Engineer: How does a nanobody grip a surface where small nonpolar side chains sit among acids and bases, all competing with water for partners? The site is a stretch of helix and loop on regulatory protein zeste from Myrmicinae ants, and this sequence may be just one domain.

The target is MQRQKNFSDAEKKSLINLIFLQRDVIENKESDRLIMVKKDKAWADITAQYNVNATIPRSEKSLRNCWDNMKKAARKYCAAIKRESYKTGINFFKNMMKYYRYAHQR

The starting nanobody is EVQLVESGGGVVQPGGSLRLSCVASRIDFSSSSMAWYRQTPGNQRDWLATITSEGRQYYADSVKGRFTVSRDNAKNTVYLQMNSLRPEDTALYYCRDQKDGYWGQGTLVTVSS

Analyst: All structures and binding effects here are computed predictions, not measurements. Numbering runs sequentially along each chain, without an antibody scheme. The starting design has no reliable modelled placement on the target.

Engineer: Does the binder's Q98D mutant exceed, match or fall short of that start?

Analyst: It is predicted to exceed it and becomes the best design so far. The complex now settles, with Asp98 in CDR3 resting against target Thr47 and sharing a backbone-to-backbone hydrogen bond with target Glu60. Any residue could offer that backbone, so the shorter, acidic side chain may help by shaping the loop.

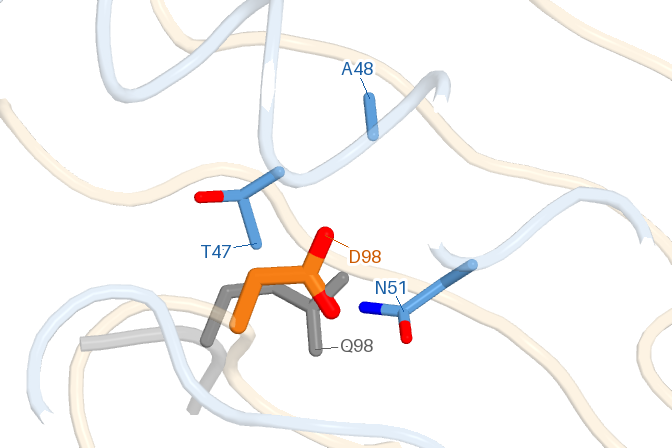
Q98D near target Thr47, Ala48 and Asn51, with the old side chain gray, the new one orange and target residues blue. Throughout, dashed lines are the polar contacts of just the one model drawn; the text follows the consensus of the predictions, so the two can differ.

Engineer: Does G101L reduce affinity?

Analyst: Yes, predicted affinity drops. Gly101 in CDR3 only grazes target Ser59, whereas leucine lies against target Pro57, Arg58 and Ser59. Binder Ser33 also gains a hydrogen bond to the backbone of target Ala44, but binder Arg96 loses its hold on Pro57. The new contacts may come at the expense of a better arrangement.

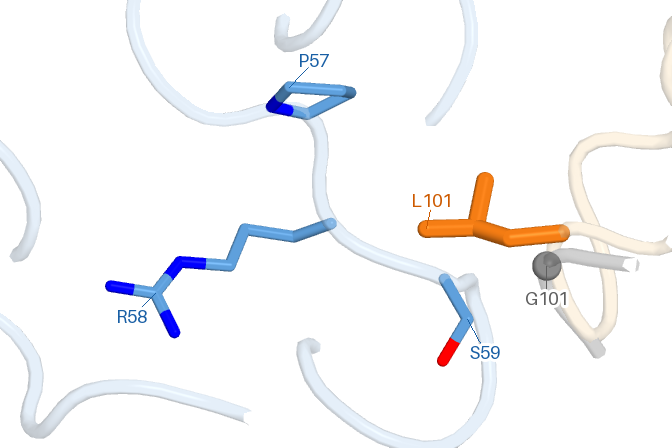
G101L beside target Pro57, Arg58 and Ser59.

Engineer: Does D98N tighten or loosen the modelled complex?

Analyst: It loosens it. Asparagine keeps the contacts with target Thr47 and Glu60, while binder Arg56 gains a salt bridge to target Asp45 and binder Tyr58 meets target Val52. Those contacts don't explain the decline. Since the two side chains are nearly the same shape, the missing charge may matter.

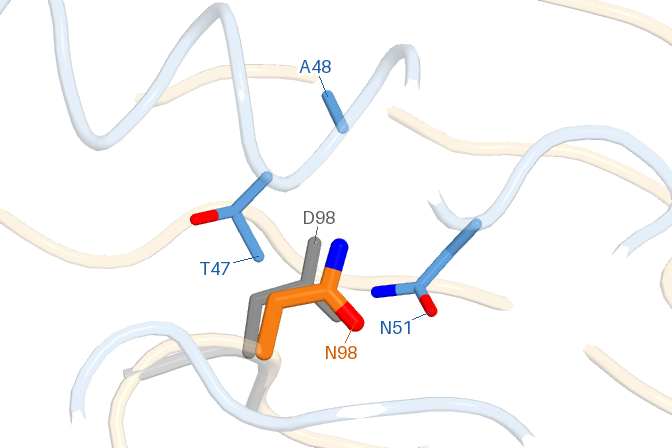
D98N with target Thr47, Ala48 and Asn51.

Engineer: Is S31R+K99R favourable for binding?

Analyst: Yes, the prediction is favourable, and both join Asp98 in the best design so far. Ser31 in CDR1 has no stable partner, but arginine's long, positive side chain reaches target Asp40 to form a salt bridge. In CDR3, Arg99 keeps lysine's backbone hydrogen bonds to target Glu60 and Lys61. The bridge is a plausible cause, though neither substitution is seen alone.

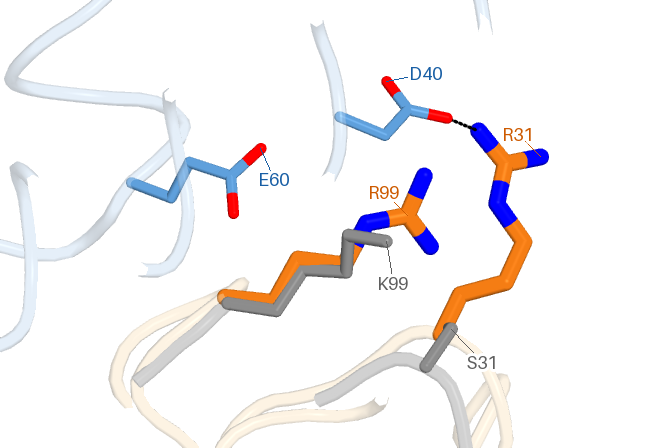
S31R+K99R with target Asp40 and Glu60.

Engineer: How does R56S compare with that design?

Analyst: It falls short in the prediction. Arg56 in CDR2 forms a salt bridge with target Asp45, which the short, neutral serine merely brushes. That acid appears to reward a long, positive partner.

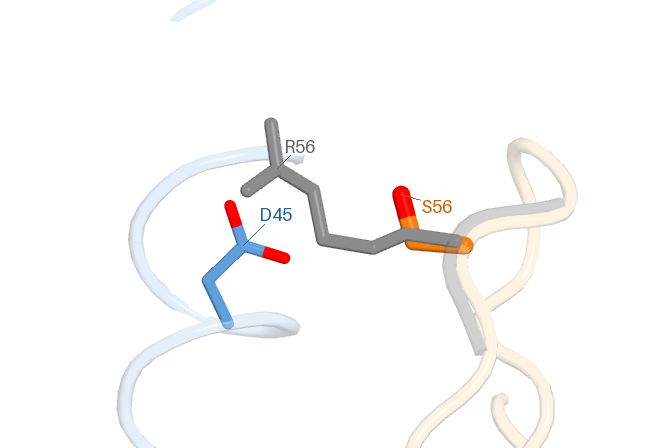
R56S next to target Asp45.

Engineer: Does E54G+D98G cost affinity?

Analyst: Yes, it lowers the computed affinity. Position 54 in CDR2 gives up its contact with target Lys41. Gly98 keeps the backbone bond to target Glu60 but no longer touches target Thr47, and the binder's framework Trp103 leaves target Pro57. This mutant alone can't apportion the loss.

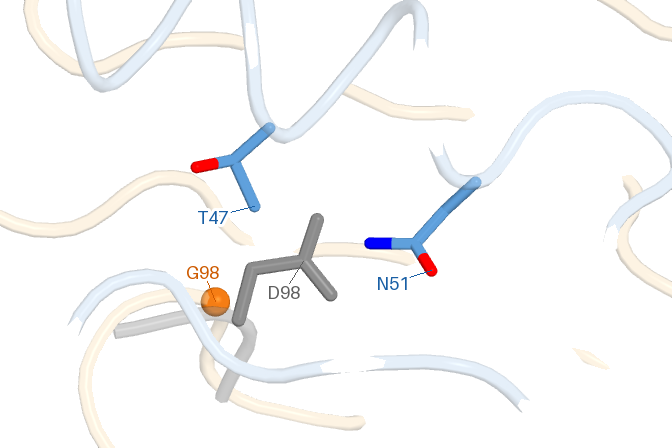
D98G with target Thr47 and Asn51.

Engineer: Is the complex tighter or looser with T52V+R96N?

Analyst: Much looser in the model, with no dependable placement left. Beforehand, Thr52 in CDR2 sits against target Ala44, and Arg96 in CDR3 against target Pro57. Either substitution, or both, could be responsible.

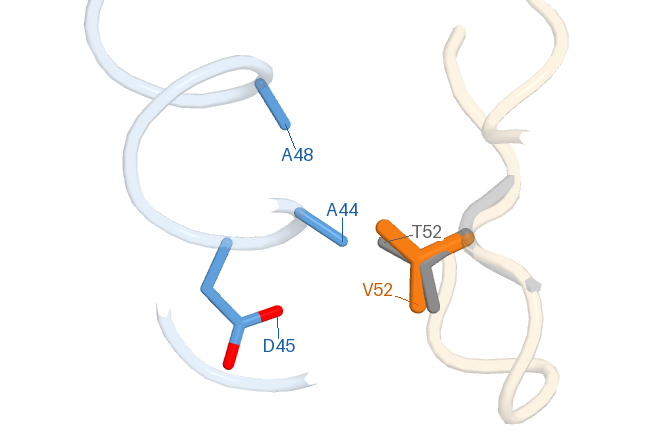
T52V laid onto the earlier design's pose, near target Ala44, Asp45 and Ala48.

Engineer: Is R96S by itself a favourable change?

Analyst: No, it is predicted to be strongly unfavourable, and the binder again fails to settle. Arginine's long hydrocarbon stem can cover a proline ring such as target Pro57. Serine probably lacks the reach, and it removes a charge too.

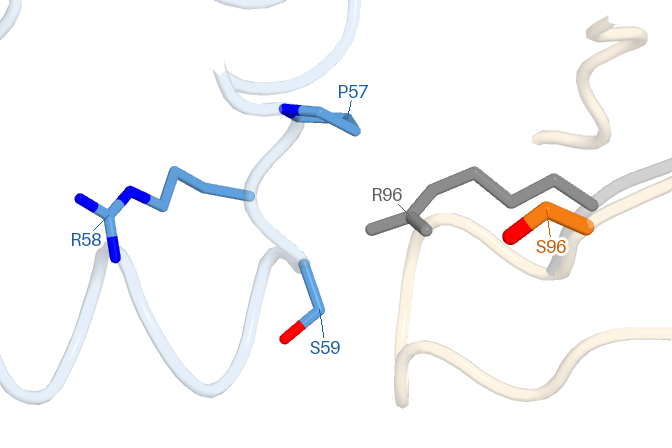
R96S near target Pro57, Arg58 and Ser59.

Engineer: Does G101S match, beat or trail the best design so far?

Analyst: It trails far behind in the prediction, with no clear binding position. Losing glycine's faint touch on target Ser59 hardly explains that. Since leucine also does worse, CDR3 may need a backbone conformation here that glycine adopts most easily.

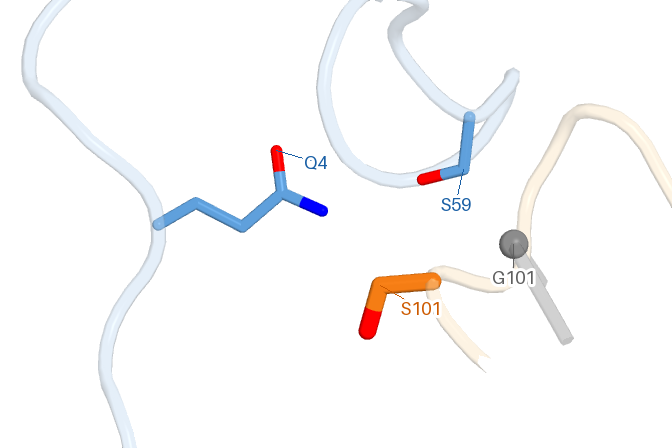
G101S laid onto the earlier design's pose, with target Gln4 and Ser59.

Engineer: Does T50Y weaken binding?

Analyst: Yes, predicted binding is far weaker, and no convincing complex forms. Thr50 in CDR2 fits against Ala48 on the target helix. Alanine's small methyl group allows a close approach, which may leave no room for an aromatic ring.

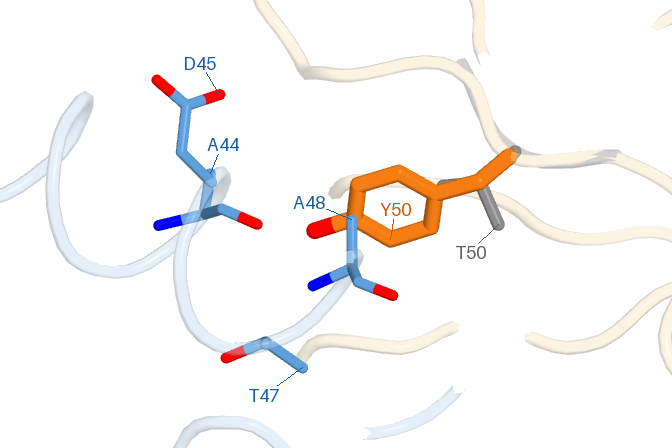
T50Y laid onto the earlier design's pose, by target Ala44, Asp45, Thr47 and Ala48.

Engineer: Which way does T50W+D98S move the modelled complex?

Analyst: It loosens it greatly, leaving the placement uncertain. The substitutions replace the binder's partners for target Ala48 and Thr47. Tryptophan could crowd the helix, as suspected for tyrosine, but the acid at position 98 is also gone, so the causes can't be separated.

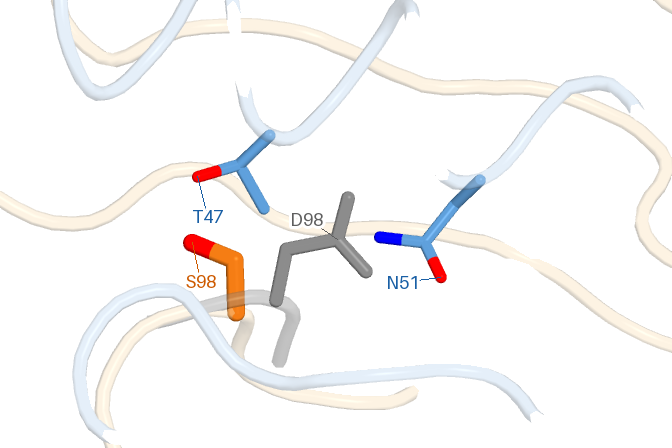
D98S with target Thr47 and Asn51.

Engineer: Is T52V favourable on its own?

Analyst: It is predicted to be about neutral, so threonine stays. Valine has a similar branched shape and also rests on target Ala44, suggesting that the hydroxyl is dispensable. This points to R96N as the likely trouble in the earlier pair.

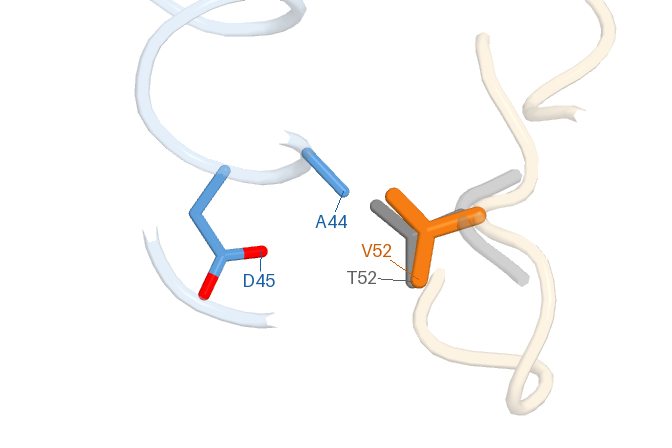
T52V beside target Ala44 and Asp45.

Engineer: Where does R96Q stand against the best design so far?

Analyst: Far below it in predicted binding, without a reliable placement. Glutamine is longer than serine or asparagine, yet it still doesn't stand in for the arginine on target Pro57. All three are shorter and uncharged, so length, charge or both may count.

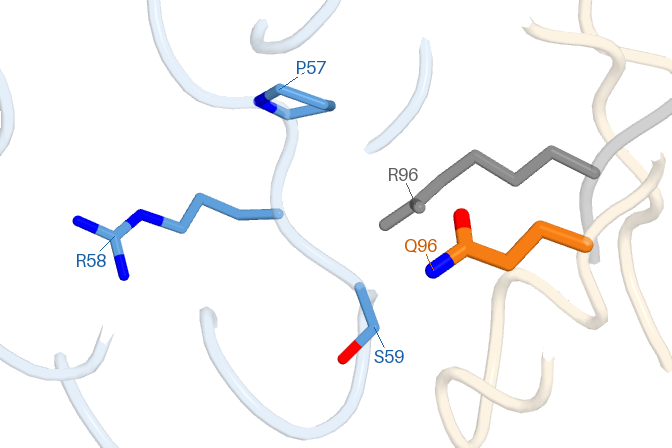
R96Q near target Pro57, Arg58 and Ser59.

Engineer: Does D98N reduce affinity now that the binder carries Arg31 and Arg99?

Analyst: Yes, and the predicted loss is large this time. The backbone bond to target Glu60 survives, but position 98 loses target Thr47 and binder Trp103 loses target Pro57. The mutant containing Gly98 shows the same losses, suggesting that aspartate helps position the surrounding loop.

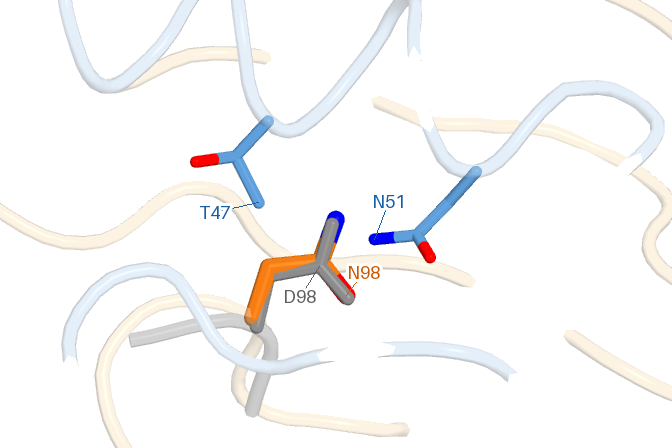
D98N with target Thr47 and Asn51.

Engineer: Does D100H tighten the complex or loosen it?

Analyst: The modelled complex loosens. Asp100 in CDR3 only skims target Ser59 and Lys61. Histidine makes fuller contact with Lys61, but binder Trp103 comes away from target Pro57. Removing a negative charge near a lysine may add to the cost.

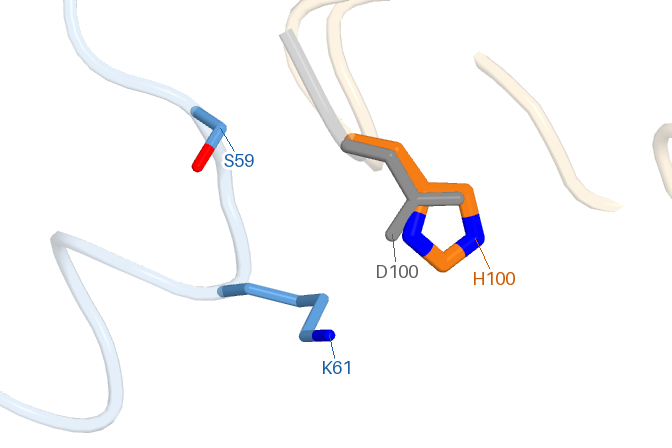
D100H with target Ser59 and Lys61.

Engineer: Is E54G alone a favourable change?

Analyst: Yes, it is predicted to be favourable, and it is carried into the best design so far. Glu54 touches target Lys41, while glycine has no lasting contact, so the contacts don't explain the gain. Glycine may ease the CDR2 turn, or remove an acid from the vicinity of target Asp40 and Asp45. The earlier loss with E54G+D98G now points to D98G.

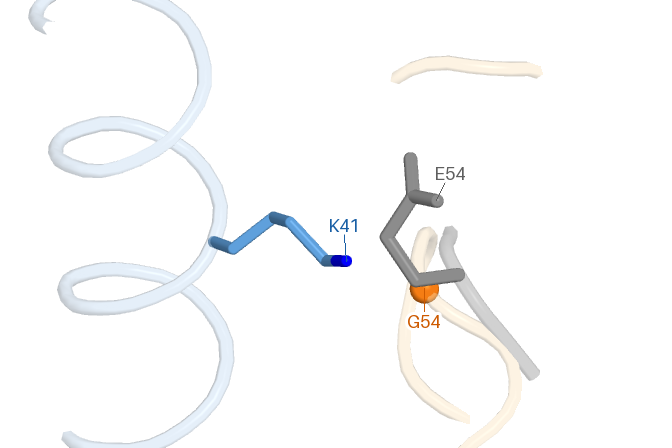
E54G near target Lys41.

Engineer: Does T50W+R99H retain that design's binding?

Analyst: No, it falls far short in the prediction and finds no settled position. The preceding design has Thr50 against target Ala48 and the Arg99 backbone bonded to target Glu60 and Lys61. Every mutant with a large ring at position 50 loses its placement, which fits crowding, though His99 may contribute.

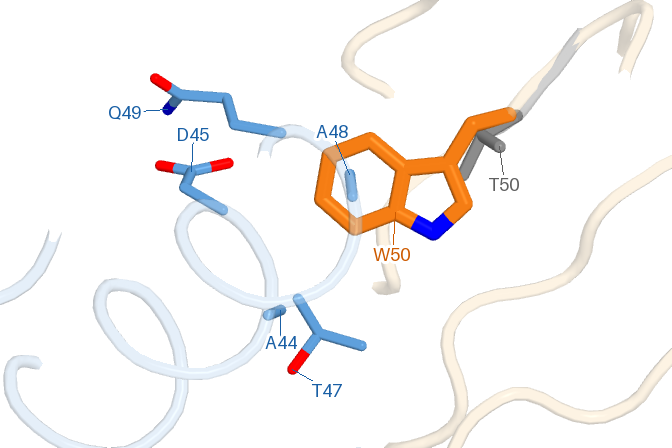
T50W laid onto the earlier design's pose, among target Ala44, Asp45, Thr47, Ala48 and Gln49.

Engineer: Does S33T+D98Y lower affinity?

Analyst: Yes, the computed affinity drops sharply. Position 33 in CDR1 goes from grazing target Ala44 to grazing Ala48 as well. Tyr98 keeps the bond to target Glu60 and spreads across target Thr47, Ala48 and Asn51. However, binder Thr52 loses Ala44 and binder Arg96 loses target Pro57. The added bulk may shift the binder, though neither substitution is isolated.

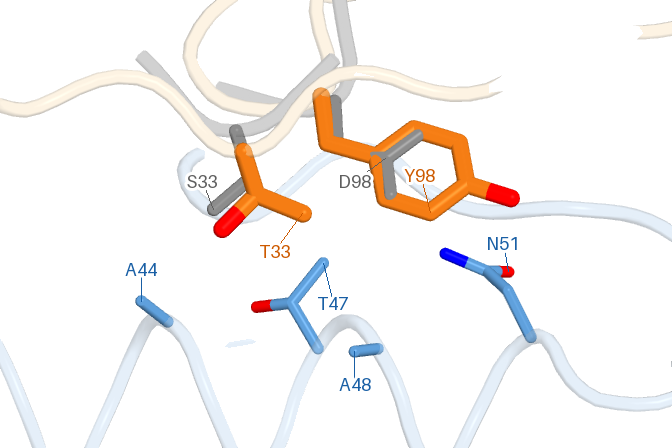
S33T+D98Y with target Ala44, Thr47, Ala48 and Asn51.

Engineer: Does G54S+Y58L tighten or loosen the complex?

Analyst: Neither. Predicted binding is about the same, and the pair is not kept. Ser54 brushes target Lys41, while Leu58 in CDR2 keeps tyrosine's contact with target Ala48 but drops Gln49. Binder Asp100 gains packing and a salt bridge with target Lys61, and binder Thr52 leaves target Ala44. The gains and losses may cancel.

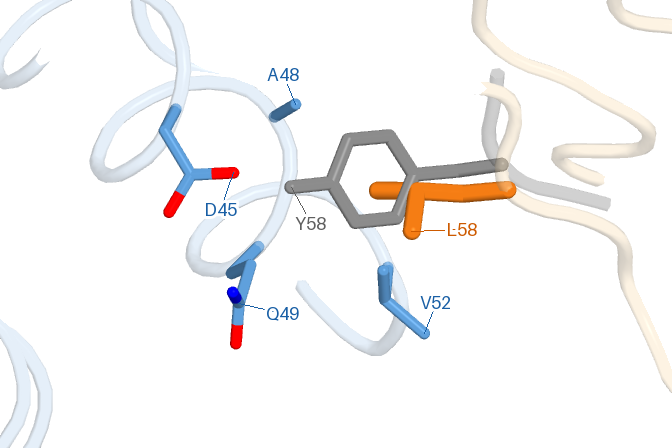
Y58L with target Asp45, Ala48, Gln49 and Val52.

Engineer: Which design is best overall?

Analyst: The one carrying S31R+E54G+Q98D+K99R. It is predicted to bind far better than the start, with moderate confidence in its interface.

Its sequence is EVQLVESGGGVVQPGGSLRLSCVASRIDFSRSSMAWYRQTPGNQRDWLATITSGGRQYYADSVKGRFTVSRDNAKNTVYLQMNSLRPEDTALYYCRDDRDGYWGQGTLVTVSS

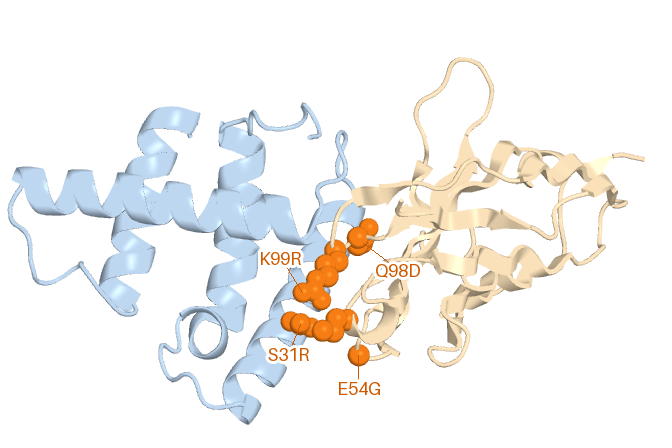
The whole final complex, with the target pale blue, the binder pale orange and side chains that differ from the start as orange spheres.

Engineer: What does this target want from a binder?

Analyst: Along the helix, the predictions favor positive charges facing the acids, with binder Arg31 at target Asp40 and binder Arg56 at target Asp45. They favor compact side chains facing the alanines: Thr50 for target Ala48, and threonine or valine at position 52 for target Ala44. Binder Tyr58 and framework Trp47 extend the cover over target Ala48, Gln49 and Val52.

At the loop, they favor surrounding target Pro57 with binder Arg96 and framework Tyr37 and Trp103. The backbones of binder Asp98 and Arg99 pair with target Glu60 and Lys61, with aspartate preferred at position 98 beside target Thr47. The binder also does well with glycine at 54 and 101 and aspartate at 100.

The predictions disfavor large rings at binder position 50, short neutral residues at 56 or 96, losing the acid at 98, and extra contacts that come with a lost hold on target Pro57.